Biochemist: How does a small helical protein grip a surface where greasy side chains lie among loops whose polar backbone needs water or a hydrogen-bond partner? That is the problem on this DUF2958 domain-containing protein from Promicromonosporaceae.

The target: MSANEHPVNMGGAMGQSNVLPETQRRLRGHNFYPPKAQRAAVPALGASAGEALEEKVVHLHYFLGSADWFIVEVDWTTGEGWGFADLGLGHGEWGYIALTELEELRTTRGLPQVVERELDWEPVPFGQTRAARAAR

The starting minibinder: RIEEIIRNLIEEFRESVFIFRALGYLPPEDGEGYREIVERYVRQKAEKYGFSEEHIEYLKRELERILAQ

Modelled complex:
């Protein structure tokens, strides 16, 4: 058991399982986390494990510049997601995606930029996304 | 003209690497992974813009330098 990956008693305002605060909301100009009704439609972590990657439904799309995060599953008590991170270099990977880290991300070069949620995203199988074509 | 395109590509790559590192996505010790990333990116851009061999080599060196930081 690793004791150093997730210090559970840091006492900070972030990292708590029952809070998904927003730290960059002002710069972003919209809510990072979707409305509660939309959250209910997103499967819990592990729920799509039996599905082929290209068939997993992408429920949320986040982006920053040429980077895209396609979210398939979320644990809303922690903000831990799972999906495909396509960082715009012809390289992407499936794995856990900490939505809290995406929410906090702010570039420091030039004008600050933040990760945005695609507000009009319609759930779609991963194999139908732009990222699935690039991953091949 | 070509130099401007290359400059912009280098800055786009730098921004992506910053995001990769901020989120822990880059392999830190795999030099093969770095070469694959650079080769794929440069091949795609060289085809799109019709870069000469000299432009290709320059772009590769600059992108490798970014990843080595």
């Amino acid at each position: 058991m690793s004791a150093n990956e997730h210090p559970v008693n840091m006492g900070g305002a972030m990292g708590q399982s029952n809070v998904l605060p927003e730290t960059q909301r002002r710069l972003r100009g919209h809510n990072f986390y979707p409305p509660k009704a939309q959250r209910a439609a997103v499967p819990a972590l592990g729920a799509s494990a039996g599905e082929a990657l290209e068939e997993k439904v992408v429920h949320l799309h986040y982006f920053l510049g040429s980077a895209d995060w396609f979210i398939v599953e979320v644990d809303w008590t922690t903000g831990e997601g799972w999906g495909f991170a396509d960082l715009g270099l012809g390289h992407g990977e499936w794995g856990y995606i900490a939505l809290t880290e995406l929410e906090e991300l702010r570039t420091t070069r030039g004008l600050p930029q933040v990760v945005e949620r695609e507000l009009d995203w319609e759930p779609v199988p991963f194999g139908q996304t732009r990222a699935a074509r690039a991953a091949r | 003209r070509i130099e401007e395109i290359i400059r912009n590509l280098i800055e786009e790559f730098r921004e992506s690497v910053f995001i990769f590192r901020a989120l822990g996505y880059l392999p830190p010790e795999d030099g093969e992974g770095y070469r694959e990333i650079v080769e794929r990116y440069v091949r795609q851009k060289a085809e799109k813009y019709g870069f000469s061999e000299e432009h290709i080599e320059y772009l590769k060196r600059e992108l490798e330098r970014i990843l080595a930081q």

Structural biologist: Every structure and binding effect here is a model's plausible guess, not a measurement. Each trial mutates the binder's working design, the best so far. The starting sequence has no reliable placement on the target.

Biochemist: Is Y25I, in the binder's loop, harmful or helpful?

Structural biologist: Harmful, by prediction. Neither version docks convincingly, so contacts cannot say why. Y25 stays.

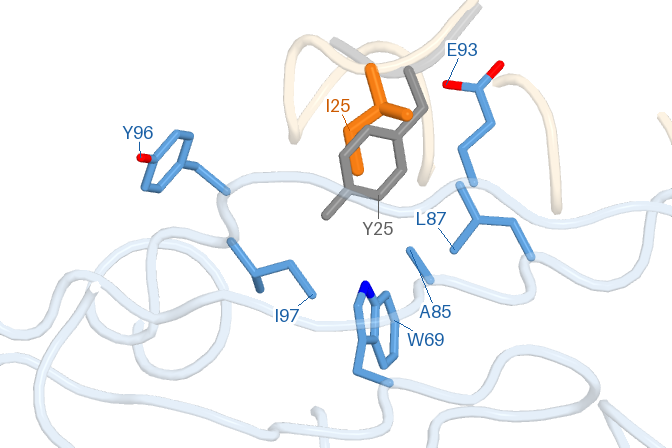
Y25I near target W69, A85 and L87, with old side chains gray, new ones orange and target residues blue. In every panel, a dashed line is a polar contact in that particular model; a bond that most other predictions lack is treated as absent in the text.

Biochemist: Does F18E with A22L, both in the first helix, leave less affinity?

Structural biologist: No, more is predicted, and both enter the working design. A defined complex appears. E18 lies against target T107 and hydrogen-bonds to T108, including its backbone, which phenylalanine's ring cannot do. L22 meets target L105. Either mutation could be responsible.

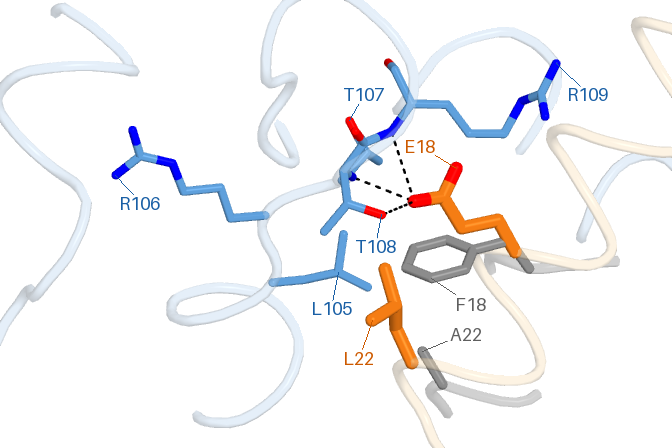
F18E and A22L beside target L105, T107 and T108.

Biochemist: Where does S16L with L22A and L26I land?

Structural biologist: Below the working design in the model, with no dependable docking. S16 loses the hydroxyl that bonded to target L87's backbone, and L22 the bulk that reached target L105. Loop residue L26 had no consistent contact. The blame cannot be divided.

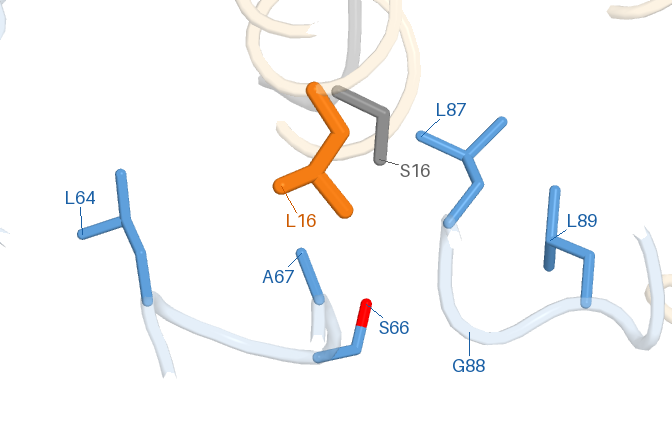
S16L among target S66, A67, L87 and L89.

Biochemist: Is L22A with Y41K an improvement?

Structural biologist: No, a predicted step backward, with uncertain placement. Besides shortening L22, it swaps a second-helix ring resting against target L89 for a charged chain, plausibly a poor partner for leucine. Both are dropped.

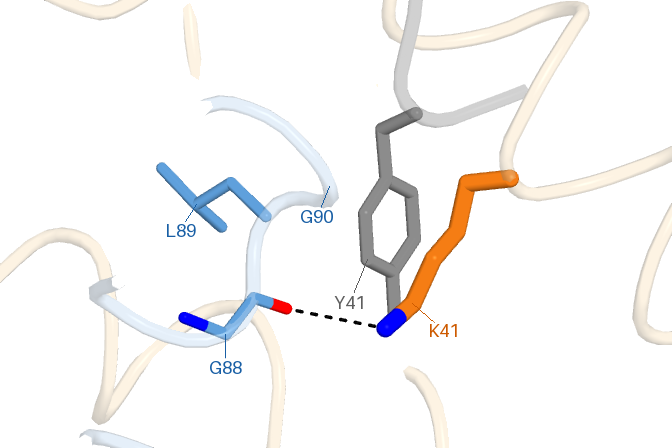
Y41K near target G88 and L89.

Biochemist: Does I19R retain, exceed or fall short of the working design's binding?

Structural biologist: It falls far short in the prediction, and the complex becomes undefined. I19, in the first helix, nestles against target L64 and W69. Burying a charge there probably costs too much.

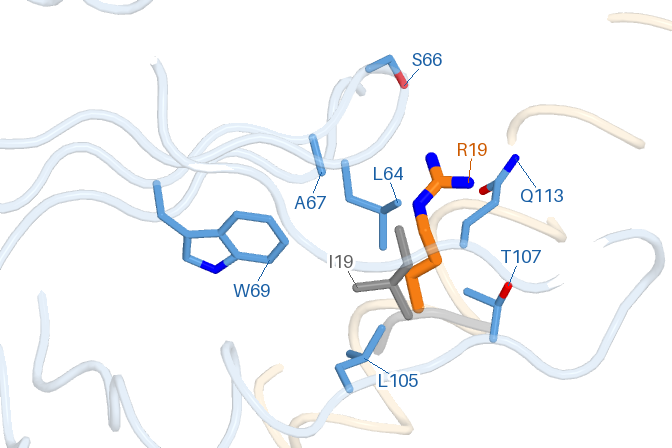
I19R facing target L64, W69 and L105.

Biochemist: Is E15R, a turn earlier, helpful or harmful?

Structural biologist: Neither; the model finds it roughly neutral, so E15 stays. Glutamate only grazes target G65 and Q113, and arginine grazes those and L64. The sign of the charge seems unimportant.

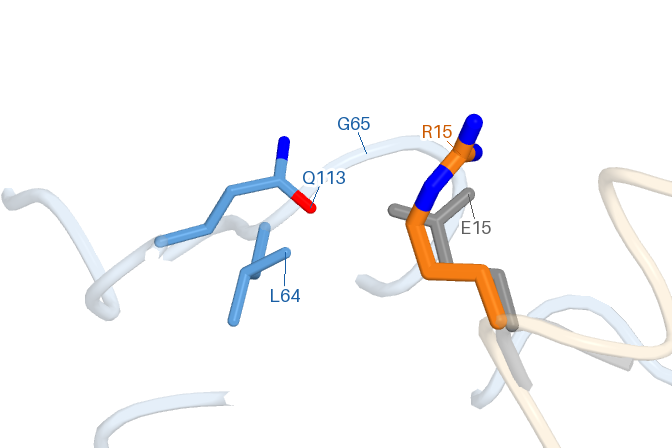
E15R beside target L64, G65 and Q113.

Biochemist: Does combining E18M, L23F and I37M cost affinity?

Structural biologist: Yes, far less is predicted, with no credible docking. Methionine cannot replace E18's bonds to target T108. L23, in the first helix, fits among target W69, E101, L102 and L105, where a ring may be too bulky. I37, in the second, leaned against target L89. No single culprit is isolated.

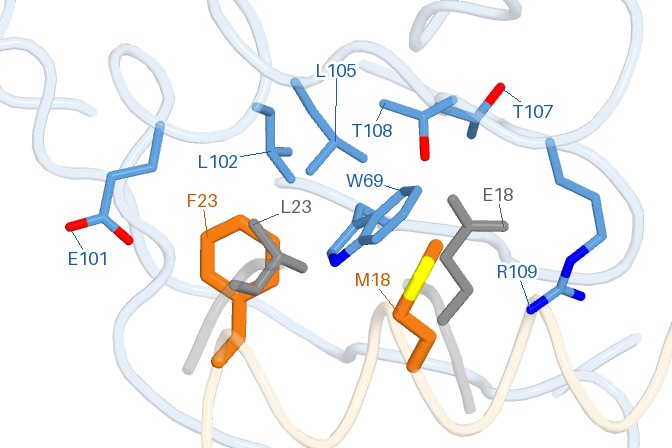
L23F and E18M with target W69, L102, L105 and T108.

Biochemist: Where does E15L with G31S and I37G land?

Structural biologist: Above the working design in the model, so all three are kept. L15 settles against target T107 and Q113, perhaps because leucine sheds water more easily than either charged residue. S31, in the second helix, has no lasting contact, and G37 only skims target L89.

The binder also shifts: E12 reaches target G65, F13 meets target L87, and S16 trades target L87's backbone for L64's while leaving L89. The credit belongs to the set.

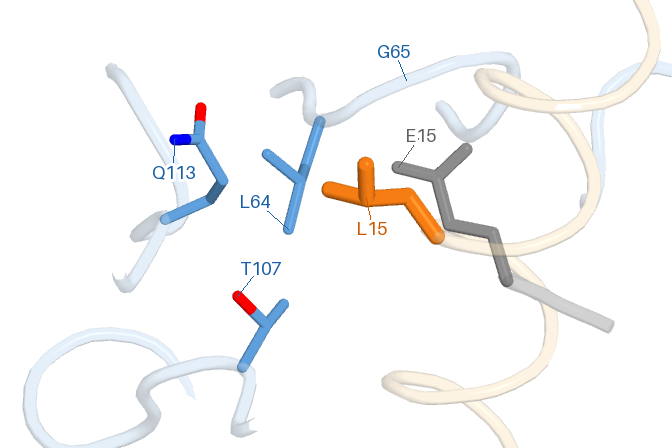
E15L beside target T107 and Q113.

Biochemist: Is P27M, in the loop, an improvement?

Structural biologist: Yes, a predicted improvement, and it is carried forward. Neither residue holds a contact with the target, so the interface does not explain it.

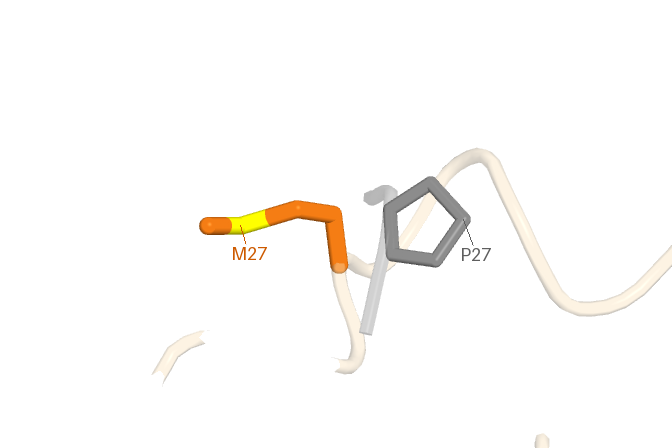
P27M, with no target residue near enough to draw.

Biochemist: Does S16N match, exceed or fall short of the working design?

Structural biologist: Its computed binding falls short. Serine now bonds to the backbone of target L64, S66 and A67, makes a further bond to S66, and touches A67. Asparagine keeps only that further bond. Binder E12 also loses target G65 and S66, and V17 loses target L87, despite new contacts from Y25 and Y41. The niche seems sized for a small hydroxyl.

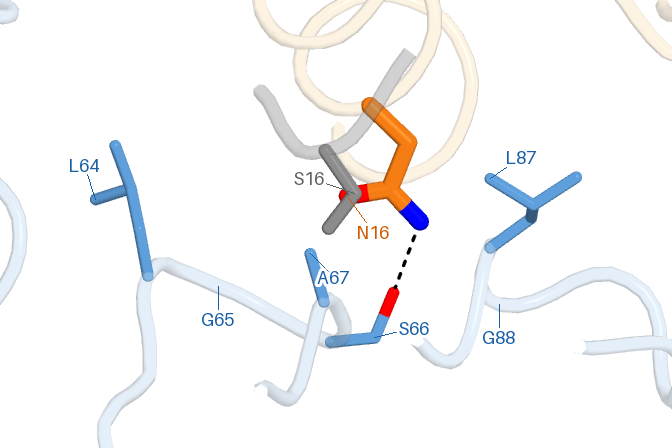
S16N against target L64, S66 and A67.

Biochemist: Is Y25E harmful or helpful?

Structural biologist: Very harmful, the model suggests. Tyrosine now lies against target W69 and A85, whereas glutamate merely brushes target L87. The binder shifts, and E12 and F13 lose contacts. With isoleucine also faring worse earlier, this position probably favors a broad ring.

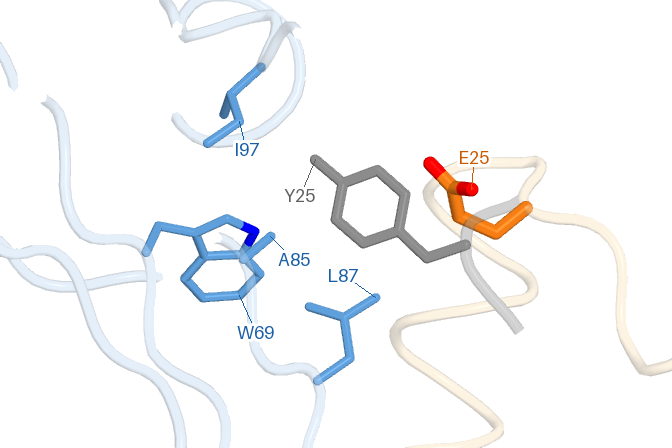
Y25E near target W69, A85 and L87.

Biochemist: Does V17F with Y34H retain less affinity?

Structural biologist: Yes, far less is expected. V17, in the first helix, fits against target L87, which the larger phenylalanine hardly reaches. Y34, in the second, covers target L87 and L89; histidine holds neither. Binder E18 and L22 lose contacts too.

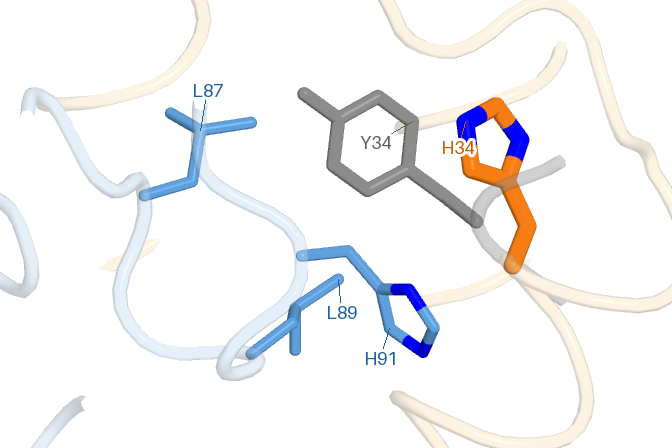
Y34H near target L87, L89 and H91.

Biochemist: Where does Y34E land on its own?

Structural biologist: Below the working design, as modelled. Glutamate also abandons both leucines, and binder E18 loses target T107 and T108, although L15 and Y25 gain contacts. This isolates position 34, where tyrosine's large face probably shields the leucines better than smaller, more polar groups.

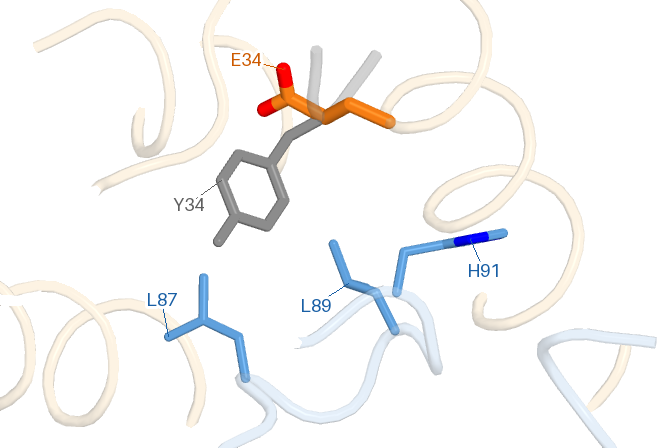
Y34E with target L87, L89 and H91.

Biochemist: Is S16Y with Y25V and G37L an improvement?

Structural biologist: No, a large predicted step backward. Y16 touches target S66 and L89 and still bonds to S66, but serine's backbone bonds vanish. V25 loses target W69 and A85. L37 gains a firmer contact with target L89, yet the binder shifts and E12 and F13 lose contacts. This fits the single mutations at 16 and 25 without apportioning blame.

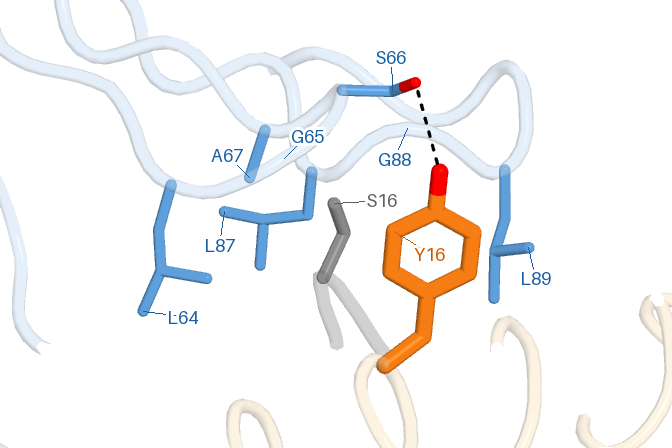
S16Y among target L64, S66, A67 and L89.

Biochemist: Does I19M retain, exceed or fall short of the working design's binding?

Structural biologist: It exceeds it in the prediction and is adopted. Methionine keeps isoleucine's contacts with target L64, W69 and L105, and exchanges T107 for R106 and V115. Binder E18 gains a bond to target R109's backbone, while L22 loosens from target L105. A flexible chain probably fills the pocket better, provided it is uncharged, unlike arginine.

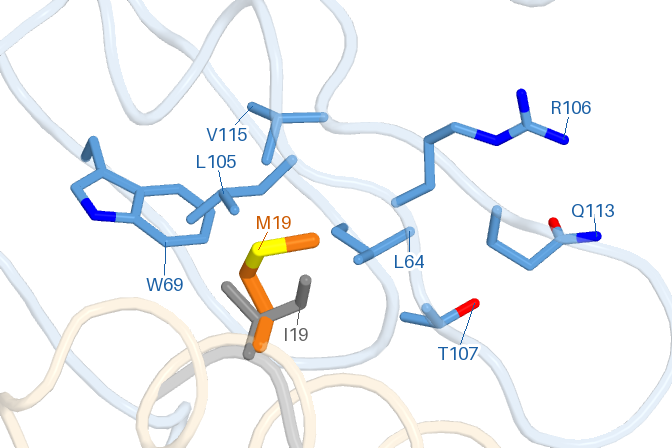
I19M among target L64, W69, L105, R106 and V115.

Biochemist: Is E18Q with M19D and L22F harmful or helpful?

Structural biologist: Very harmful by prediction, with no trustworthy placement. Q18 removes the charge facing the backbone of target T108 and R109, D19 brings charge into the greasy pocket, and F22 enlarges a residue that only skimmed target L105 to T107. D19 is a likely suspect, given I19R, but is not isolated.

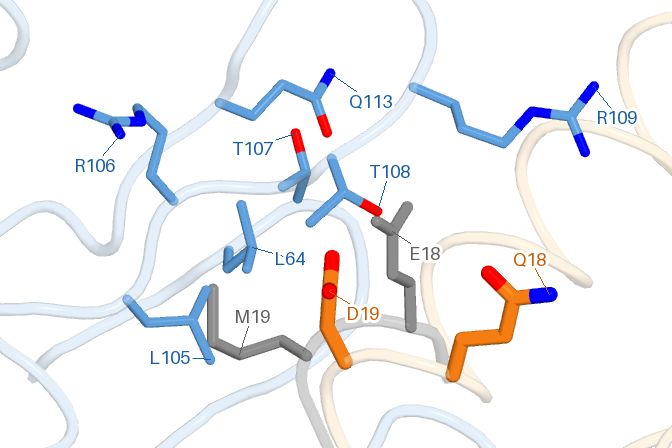
M19D and E18Q near target L64, L105, T108 and R109.

Biochemist: Which design is best overall?

Structural biologist: The one carrying E15L, F18E, I19M, A22L, P27M, G31S and I37G. It is predicted to bind far better than the start, with a confidently modelled interface.

Its sequence: RIEEIIRNLIEEFRLSVEMFRLLGYLMPEDSEGYREGVERYVRQKAEKYGFSEEHIEYLKRELERILAQ

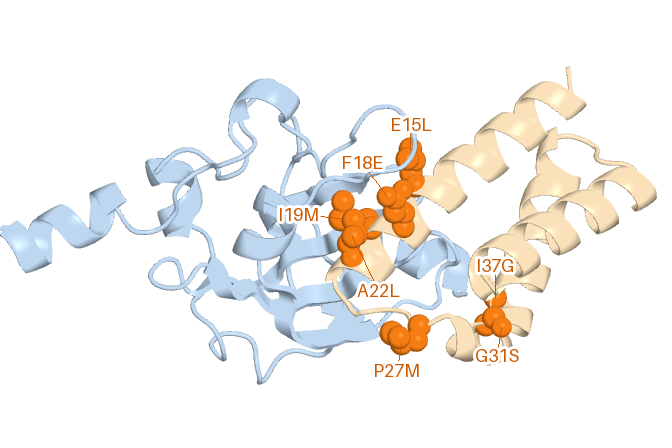
The final complex, target pale blue and binder pale orange, with side chains changed from the start as orange spheres.

Biochemist: What does this target want from a binder?

Structural biologist: The predictions favor a helix offering nonpolar side chains to the patch around target W69: flexible M19, with F20 and L23, backed by the loop's aromatic Y25. Binder F13, V17, Y34 and Y41 cover target L87 and L89, and L15 meets target Q113.

Polar anchors flank these. Small S16 and the backbone of E12 hydrogen-bond around target S66, while E18 engages target T108 and R109. The evidence for L15, E18 and L23 comes only from combined mutations, and F20 is never varied. The predictions argue against charge at 19, larger residues at 16, and giving up the tyrosines at 25 and 34.